# Tuning a minibinder against an ISLmo1-like transposase

The target was an ISLmo1-like transposase from the Terrabacteria group.

Target sequence: MAVPVKVKKRKKNGQPYAVVDNILDRNFQSDHPLEKLVTDITYLPYGQKQLYLSSILDVYNGEVIAFTIGDKQDTDFVLHTLDQLPTLPENCVLHSDQGSVYTSYEYQKAVKTKGITMSMSRKGTPADNASIESFHSSLKSETFYLNSIDRTTTAIVERTVIEYIHYYNNIRIQTKLNNQSPINYRQLAV

Starting minibinder: ENIIVYTLSRKDEGDRSTFTYTRVYTDEDGKEQTKTITIILEKDYYTVEYYENGNLEDYKEYEK

In silico complex, binder last:
């Protein structure tokens, strides 16, 4: 008693997802704070294990405006970072890659509830996330890769990340910001 | 759940700015723990202080 059944093609099973348009379309220049944001996850060296850093940067000046450290790359991890965002202007755009946490309906719903318009990189388009990739690279090369000290506790990793983000936002000058730190650059725009 | 979130506060007092990064969490024994990283930014240098449950555990000084 076998009936031939035409198997429907299904979208990925087990996890709902949505890919949204690339609204930024390589336009990563911003004239105002909190107008365009980017987010991504990077791994952090941690002895024989890994920790993860989730960050949100303001495209206006590259300022890190939210971050979370965790041991899993799940939707809750990136939702905790999203929850740190301040009050946003009406037309704020948040840009990400097509990572499974960002394509999840839970993340998309949280973003929409905050009044944020989501944007995503096209597959294989490396230039779309350059600002946050530059931040992650600078974090690692200026801290984790610079000395021989092995970071084997979460406390050491936490201190490393906190101190670097403070330095990056408040002290580290950038040529493209008229030799100002991100915070100083934003304050001059008033 | 091993999600680490720090809350920032800032206080300005003339030429000195104090940045306080605070994490409150419950450890494996069910005890509340507080970690604080305080960065004191001054004209020519800054200091980083590390607190656990209100007790200074370490510090570093840097030239700007």
């Amino acid at each position: 008693m076998a009936v031939p059944v035409k198997v429907k093609k299904r979208k990925k099973n087990g996890q709902p997802y949505a890919v949204v348009d690339n609204i930024l379309d390589r336009n990563f220049q911003s004239d105002h704070p909190l107008e365009k944001l980017v987010t991504d996850i990077t791994y952090l060296p941690y002895g024989q294990k890994q920790l993860y850093l989730s960050s949100i940067l303001d495209v206006y000046n590259g300022e890190v405006i939210a971050f979370t450290i965790g041991d899993k790359q799940d939707t809750d991890f990136v939702l905790h970072t999203l929850d740190q965002l301040p009050t946003l202007p009406e037309n704020c755009v948040l840009h990400s890659d097509q990572g499974s946490v960002y394509t999840s309906y839970e993340y998309q719903k949280a973003v929409k509830t905050k009044g944020i318009t989501m944007s995503m990189s096209r597959k294989g388009t490396p230039a779309d996330n350059a600002s946050i990739e530059s931040f992650h690279s600078s974090l690692k090369s200026e801290t984790f890769y610079l000395n021989s000290i092995d970071r084997t506790t979460t406390a050491i990793v936490e201190r490393t990340v906190i101190e670097y983000i403070h330095y990056y936002n408040n002290i580290r000058i950038q040529t493209k910001l008229n030799n100002q730190s991100p915070i100083n650059y934003r304050q001059l725009a008033v | 759940e091993n999600i680490i979130v720090y809350t920032l506060s800032r206080k300005d007092e003339g030429d000195r700015s104090t940045f306080t990064y605070t994490r409150v969490y419950t450890d494996e024994d069910g005890k509340e723990q507080t970690k604080t990283i305080t960065i004191i930014l001054e004209k020519d240098y800054y200091t980083v202080e590390y607190y656990e449950n209100g007790n200074l555990e370490d510090y570093k000084e840097y030239e700007k």

All structures and changes in binding described here were computed, and none was measured.

## Step 1: Val48Phe

The binder's Val48, on its fourth strand, rested against the target's Glu163. Replacing it with phenylalanine was predicted to impair binding. The ring still met Glu163, but the binder's Tyr62 lost its hydrogen bond to that residue, suggesting that the extra bulk disturbed its neighbors. The starting design remained the template.

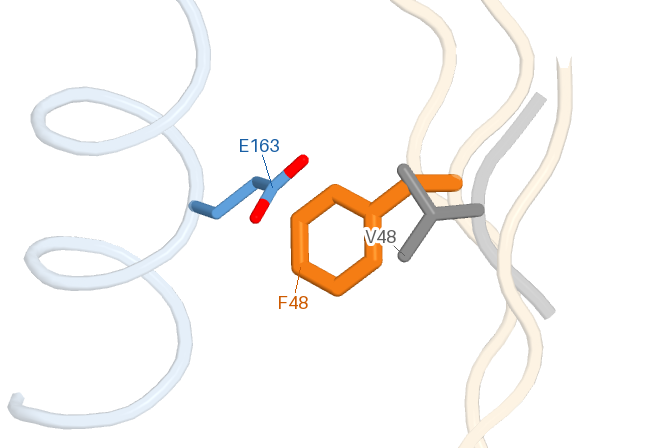
Val48Phe beside the target's Glu163, with the old side chain gray, the new one orange and target residues blue. The close-ups each come from a single predicted structure, whose polar contacts are dashed; the discussion ignores those that don't recur across predictions.

## Step 2: Tyr6Lys

In the binder's N-terminal loop, Tyr6 hydrogen-bonded to the target's Glu158 and lay against Ile162. With lysine there, predicted binding was weaker. Lys6 made no lasting contact, despite the acidic partner available, and the binder shifted on the target. A flexible, charged chain was probably a poor stand-in for the ring.

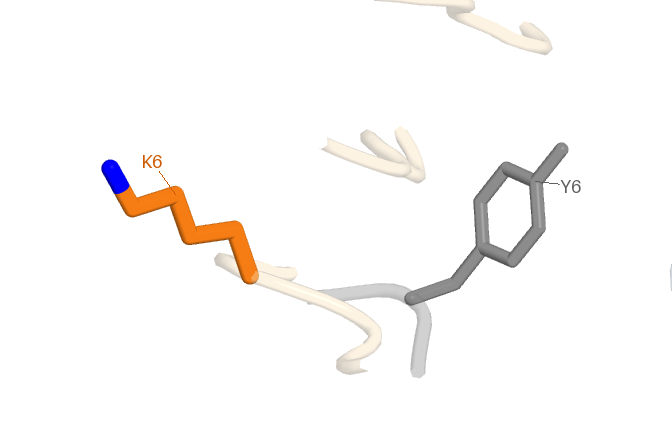
Tyr6Lys, with the old binder overlaid on the new pose.

## Step 3: Asn2Gln and Ile4Lys

The binder's Asn2 hydrogen-bonded to the target's Asp71, while Ile4 paired backbones with the target's Ile69 and nestled against it and Glu158. The double substitution was less likely to bind, by the model. Lys4 kept those contacts and added a salt bridge to Glu158, but Gln2 only grazed the target. The lost bonds may have outweighed the new bridge, though either substitution could have been responsible.

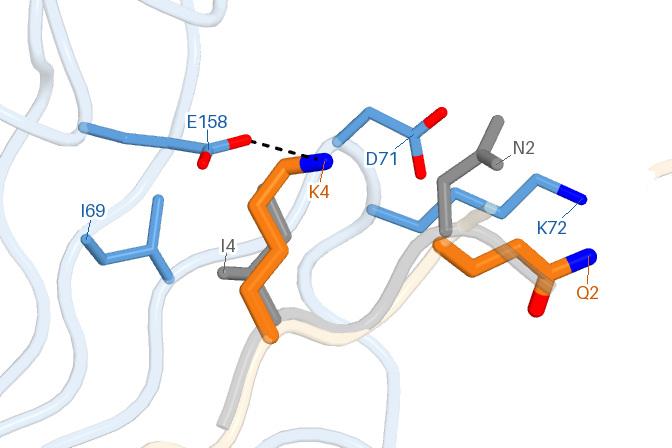
Ile4Lys and Asn2Gln with the target's Ile69, Asp71, Lys72 and Glu158.

## Step 4: Leu41Gln

Leu41, on the binder's third strand, only brushed the target's Ile171. Glutamine in its place was predicted to improve binding greatly. Gln41 formed a hydrogen bond with the target's His166, so its longer, unbranched side chain apparently reached a partner that leucine could not. This design became the template.

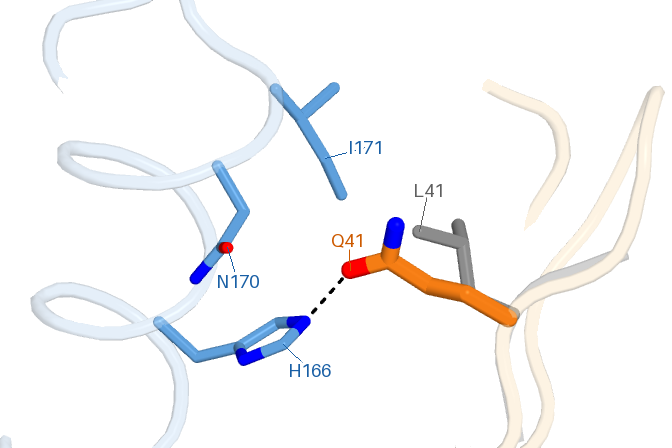
Leu41Gln with the target's His166, Asn170 and Ile171.

## Step 5: Glu28Lys and Leu56Phe

Neither the binder's Glu28, in a loop, nor Leu56, on the fifth strand, had steady contact with the target. Changing both made predicted binding stronger, and the pair joined the template. The new residues also stayed clear of the target, so the contacts did not explain the gain.

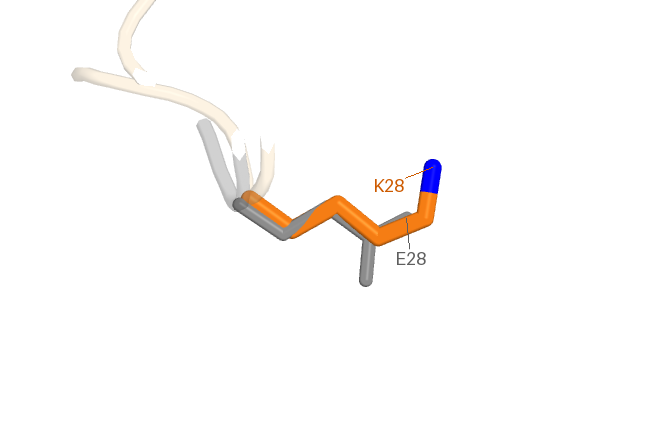
Glu28Lys, with no target residue near enough to draw.

## Step 6: Ile4Leu

The binder's Ile4, lying against the target's Ile69 and Glu158, was swapped for its isomer. The result was much less likely to bind, by the model. Leu4 kept the same partners, but the binder's Asn2 lost a backbone hydrogen bond to the target's Asp71. Isoleucine branches close to the backbone and favors an extended chain, which may have helped hold this loop along the target's strand.

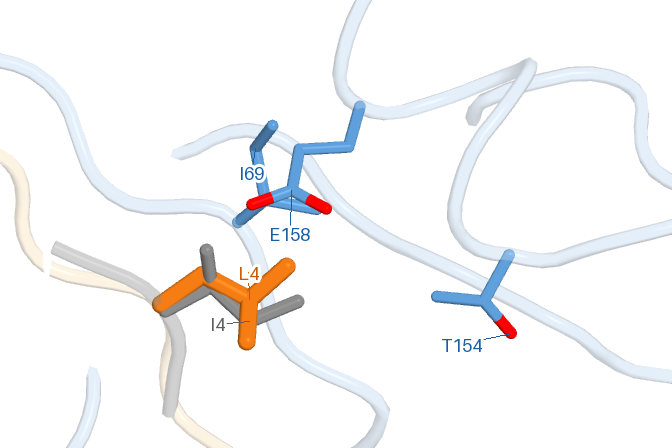
Ile4Leu with the target's Ile69, Thr154 and Glu158.

## Step 7: Ser9Thr, Gln41Met and Glu52Leu

The binder's Gln41 hydrogen-bonded to the target's His166 and touched Ile171. Its Ser9 had no regular partner, and Glu52 skimmed the target's Arg159. Together, these substitutions left predicted binding about the same, and the template was retained. Met41 leaned on both His166 and Ile171, while the binder's Glu57 gained a salt bridge to Arg159. Reaching His166 may therefore have mattered more than hydrogen-bonding to it, although the accompanying changes blurred the comparison.

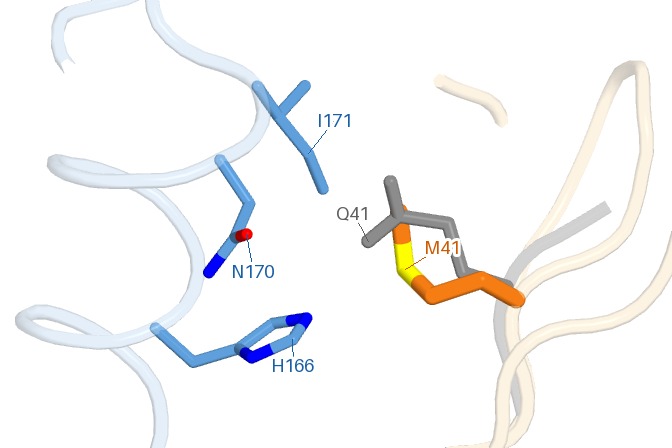
Gln41Met with the target's His166, Asn170 and Ile171.

## Step 8: Tyr6Phe and Phe19Lys

The binder's Tyr6 met the target's Glu158 and Ile162, and Phe19, on the second strand, covered the target's His166 and Asn170. This pair of substitutions was predicted to impair binding severely. Phe6 kept its packing but lacked the hydroxyl that bonded to Glu158, and Lys19 hardly reached His166. Either loss, or both, could have caused the drop.

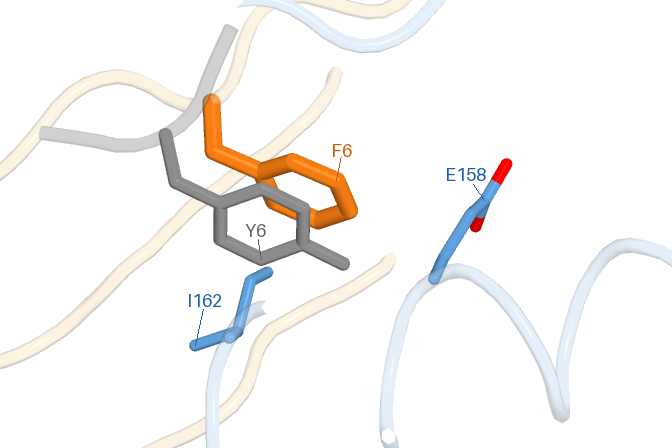
Tyr6Phe with the target's Glu158 and Ile162.

## Step 9: Val48Arg and Tyr62Met

Both binder residues engaged the target's Glu163, Val48 by packing and Tyr62 through a hydrogen bond. Predicted binding was far weaker after the substitutions. Arg48 lay against the target's Ile171 instead of pairing with Glu163, and Met62 lost contact. Leaving Glu163 without these partners was a plausible cause, but the two effects could not be separated.

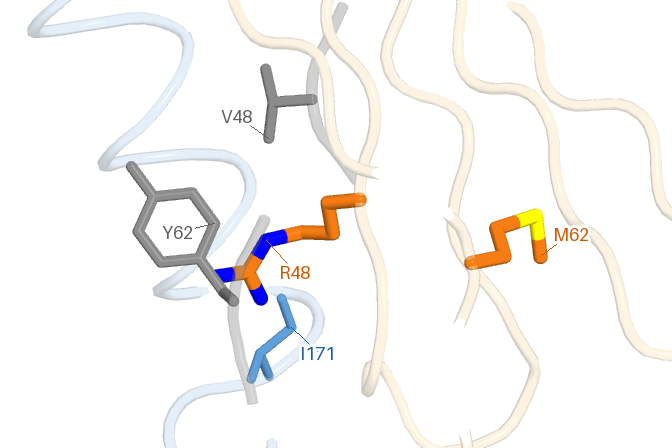
Val48Arg and Tyr62Met near the target's Ile171, with the old binder overlaid on the new pose.

## Step 10: Ile3Leu, Tyr6Asn and Ile39Leu

The binder's Ile3 sat against the target's Asp76 and His80, Tyr6 against Glu158 and Ile162, and Ile39 against His166. By the model, the triple variant was far less likely to bind. It could not be placed reliably on the target, so its contacts were unknown. Altering several interface residues together may have removed too much of the fit.

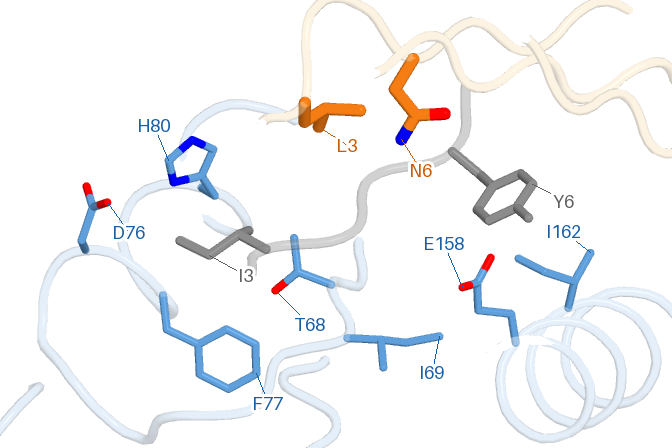
Tyr6Asn and Ile3Leu overlaid on the earlier pose, with target residues including Asp76, His80, Glu158 and Ile162.

## Step 11: Glu1Gln, Ile40Thr and Glu42Tyr

The binder's Glu1 touched the target's Lys72 but sat near the like-charged Asp74, while Ile40 and Glu42 made no persistent contact. These substitutions were predicted to improve binding, and all entered the template. Gln1 kept the Lys72 contact without the repulsion, and Thr40 and Tyr42 stayed off the target. Elsewhere, the binder's Asp58 and Lys60 formed salt bridges with the target's Arg159 and Glu163, respectively. Better charge matching may have helped, though no substitution was tested alone.

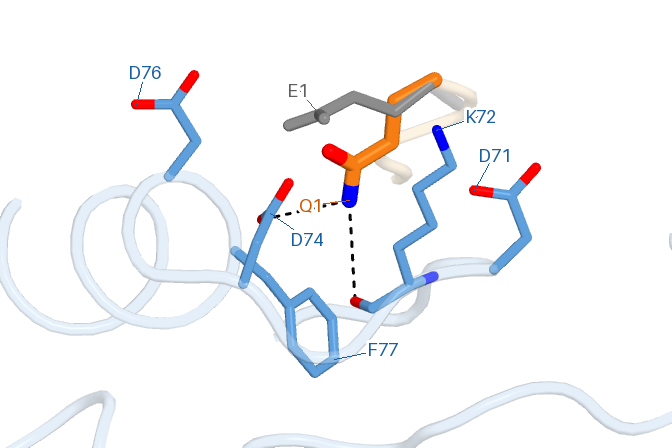
Glu1Gln with target residues including Lys72, Asp74 and Asp76.

## Step 12: Glu52Asp and Glu57Leu

Both binder glutamates lay at the fringe of the target's Arg159. Replacing them had little effect on predicted binding, and the template stood. Asp52 lost contact, Leu57 remained marginal, and the binder's Asp58 lost its salt bridge to Arg159, suggesting that this bridge contributed little.

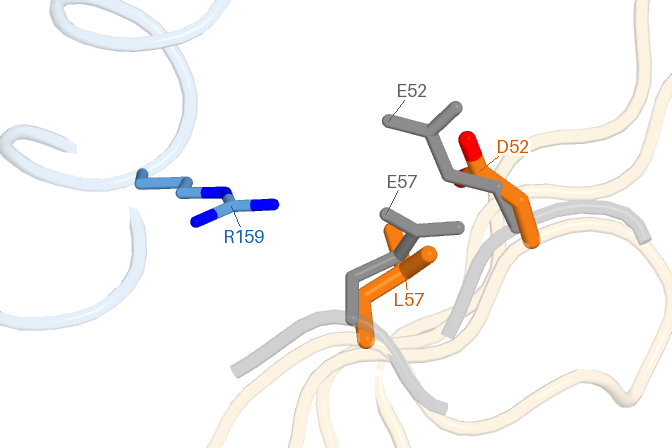
Glu57Leu and Glu52Asp with the target's Arg159.

## Step 13: Tyr21Lys

Tyr21, on the binder's second strand, spanned the target's Ile162 and His166 and hydrogen-bonded to the histidine. Lysine here was predicted to impair binding sharply. It kept only the Ile162 contact, and the binder's Phe19, Ile37 and Gln41 also lost packing against the target. The ring probably supported this whole patch.

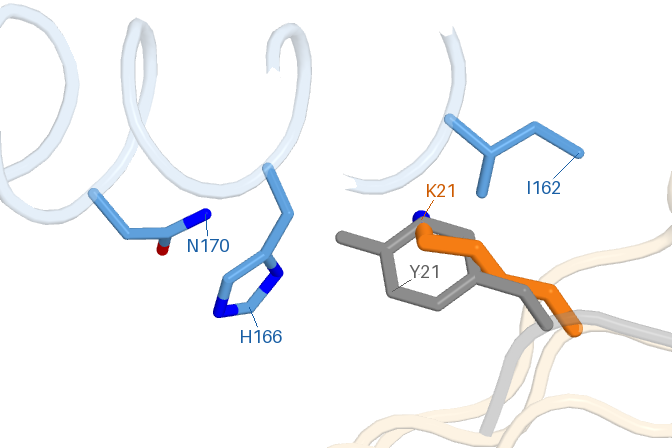
Tyr21Lys with the target's Ile162, His166 and Asn170.

## Step 14: Ile4Gly

This substitution removed the side chain that the binder's Ile4 set against the target's Ile69 and Glu158. Predicted binding became much weaker. The backbone bond to Ile69 survived, but the packing vanished and the binder's Asn2 lost its hydrogen bonds to the target's Asp71. As with leucine, the loop seemed less well held without isoleucine's shape.

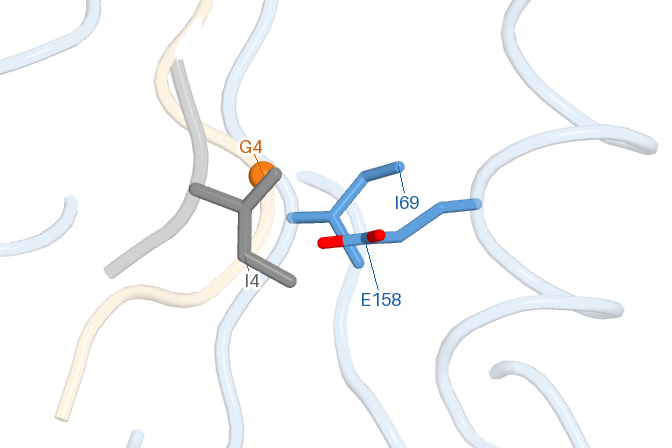
Ile4Gly with the target's Ile69 and Glu158.

## Step 15: Asp29Asn and Glu52Phe

The binder's Asp29 sat in a loop with no stable target contact, and Glu52 just reached the target's Arg159. The variant was about as likely to bind as the template, by the model, and was not adopted. Neither new residue engaged the target, although the binder's Glu57 gained a salt bridge to Arg159. Both positions appeared peripheral.

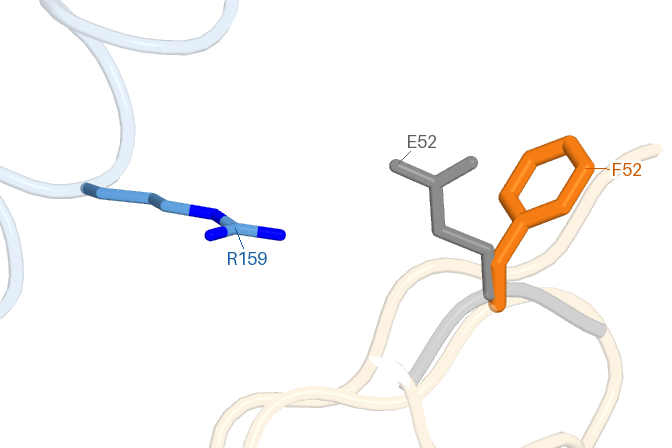
Glu52Phe with the target's Arg159.

## The resulting design

The best design came from step 11 and carried Glu1Gln, Glu28Lys, Ile40Thr, Leu41Gln, Glu42Tyr and Leu56Phe. Its interface was modelled with confidence, and its predicted binding was far stronger than the starting design's.

Final sequence: QNIIVYTLSRKDEGDRSTFTYTRVYTDKDGKEQTKTITITQYKDYYTVEYYENGNFEDYKEYEK

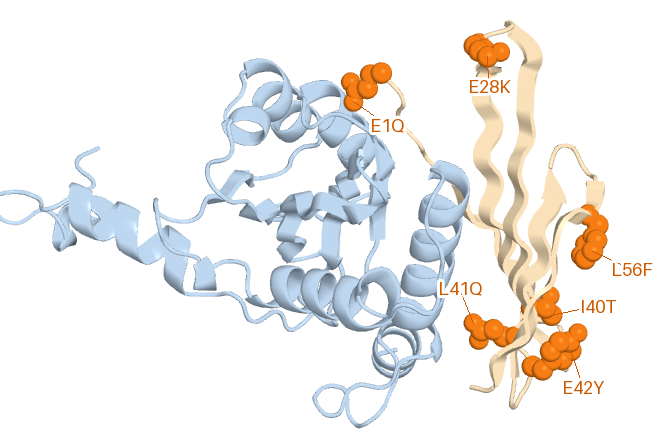
The final complex, with the target pale blue, the binder pale orange and side chains that differ from the start as orange spheres.

## What this target wants

The predictions favored an N-terminal loop paired with the target's strand and loop from Ile69 to Asp71. That meant isoleucine at binder position 4, preferably with Asn2 beside it, and Tyr6 bridging the target's Glu158 and Ile162.

Around the target's His166, they favored tyrosine at binder position 21 and a long, unbranched side chain at 41, where glutamine gave the clearest gain and methionine appeared tolerable. Keeping the binder's Phe19 also looked prudent. Opposite the target's Glu163, they favored compact Val48 and, less certainly, the hydrogen bond from Tyr62. A neutral first residue may suit the target's nearby Asp74, while binder position 52 accepted varied side chains.

The changes to avoid, by the model, were lysine in place of interface aromatics, bulk at binder position 48, and even a conservative swap of Ile4. Extra salt bridges did not reliably strengthen predicted binding, so the shape of these core side chains deserved priority.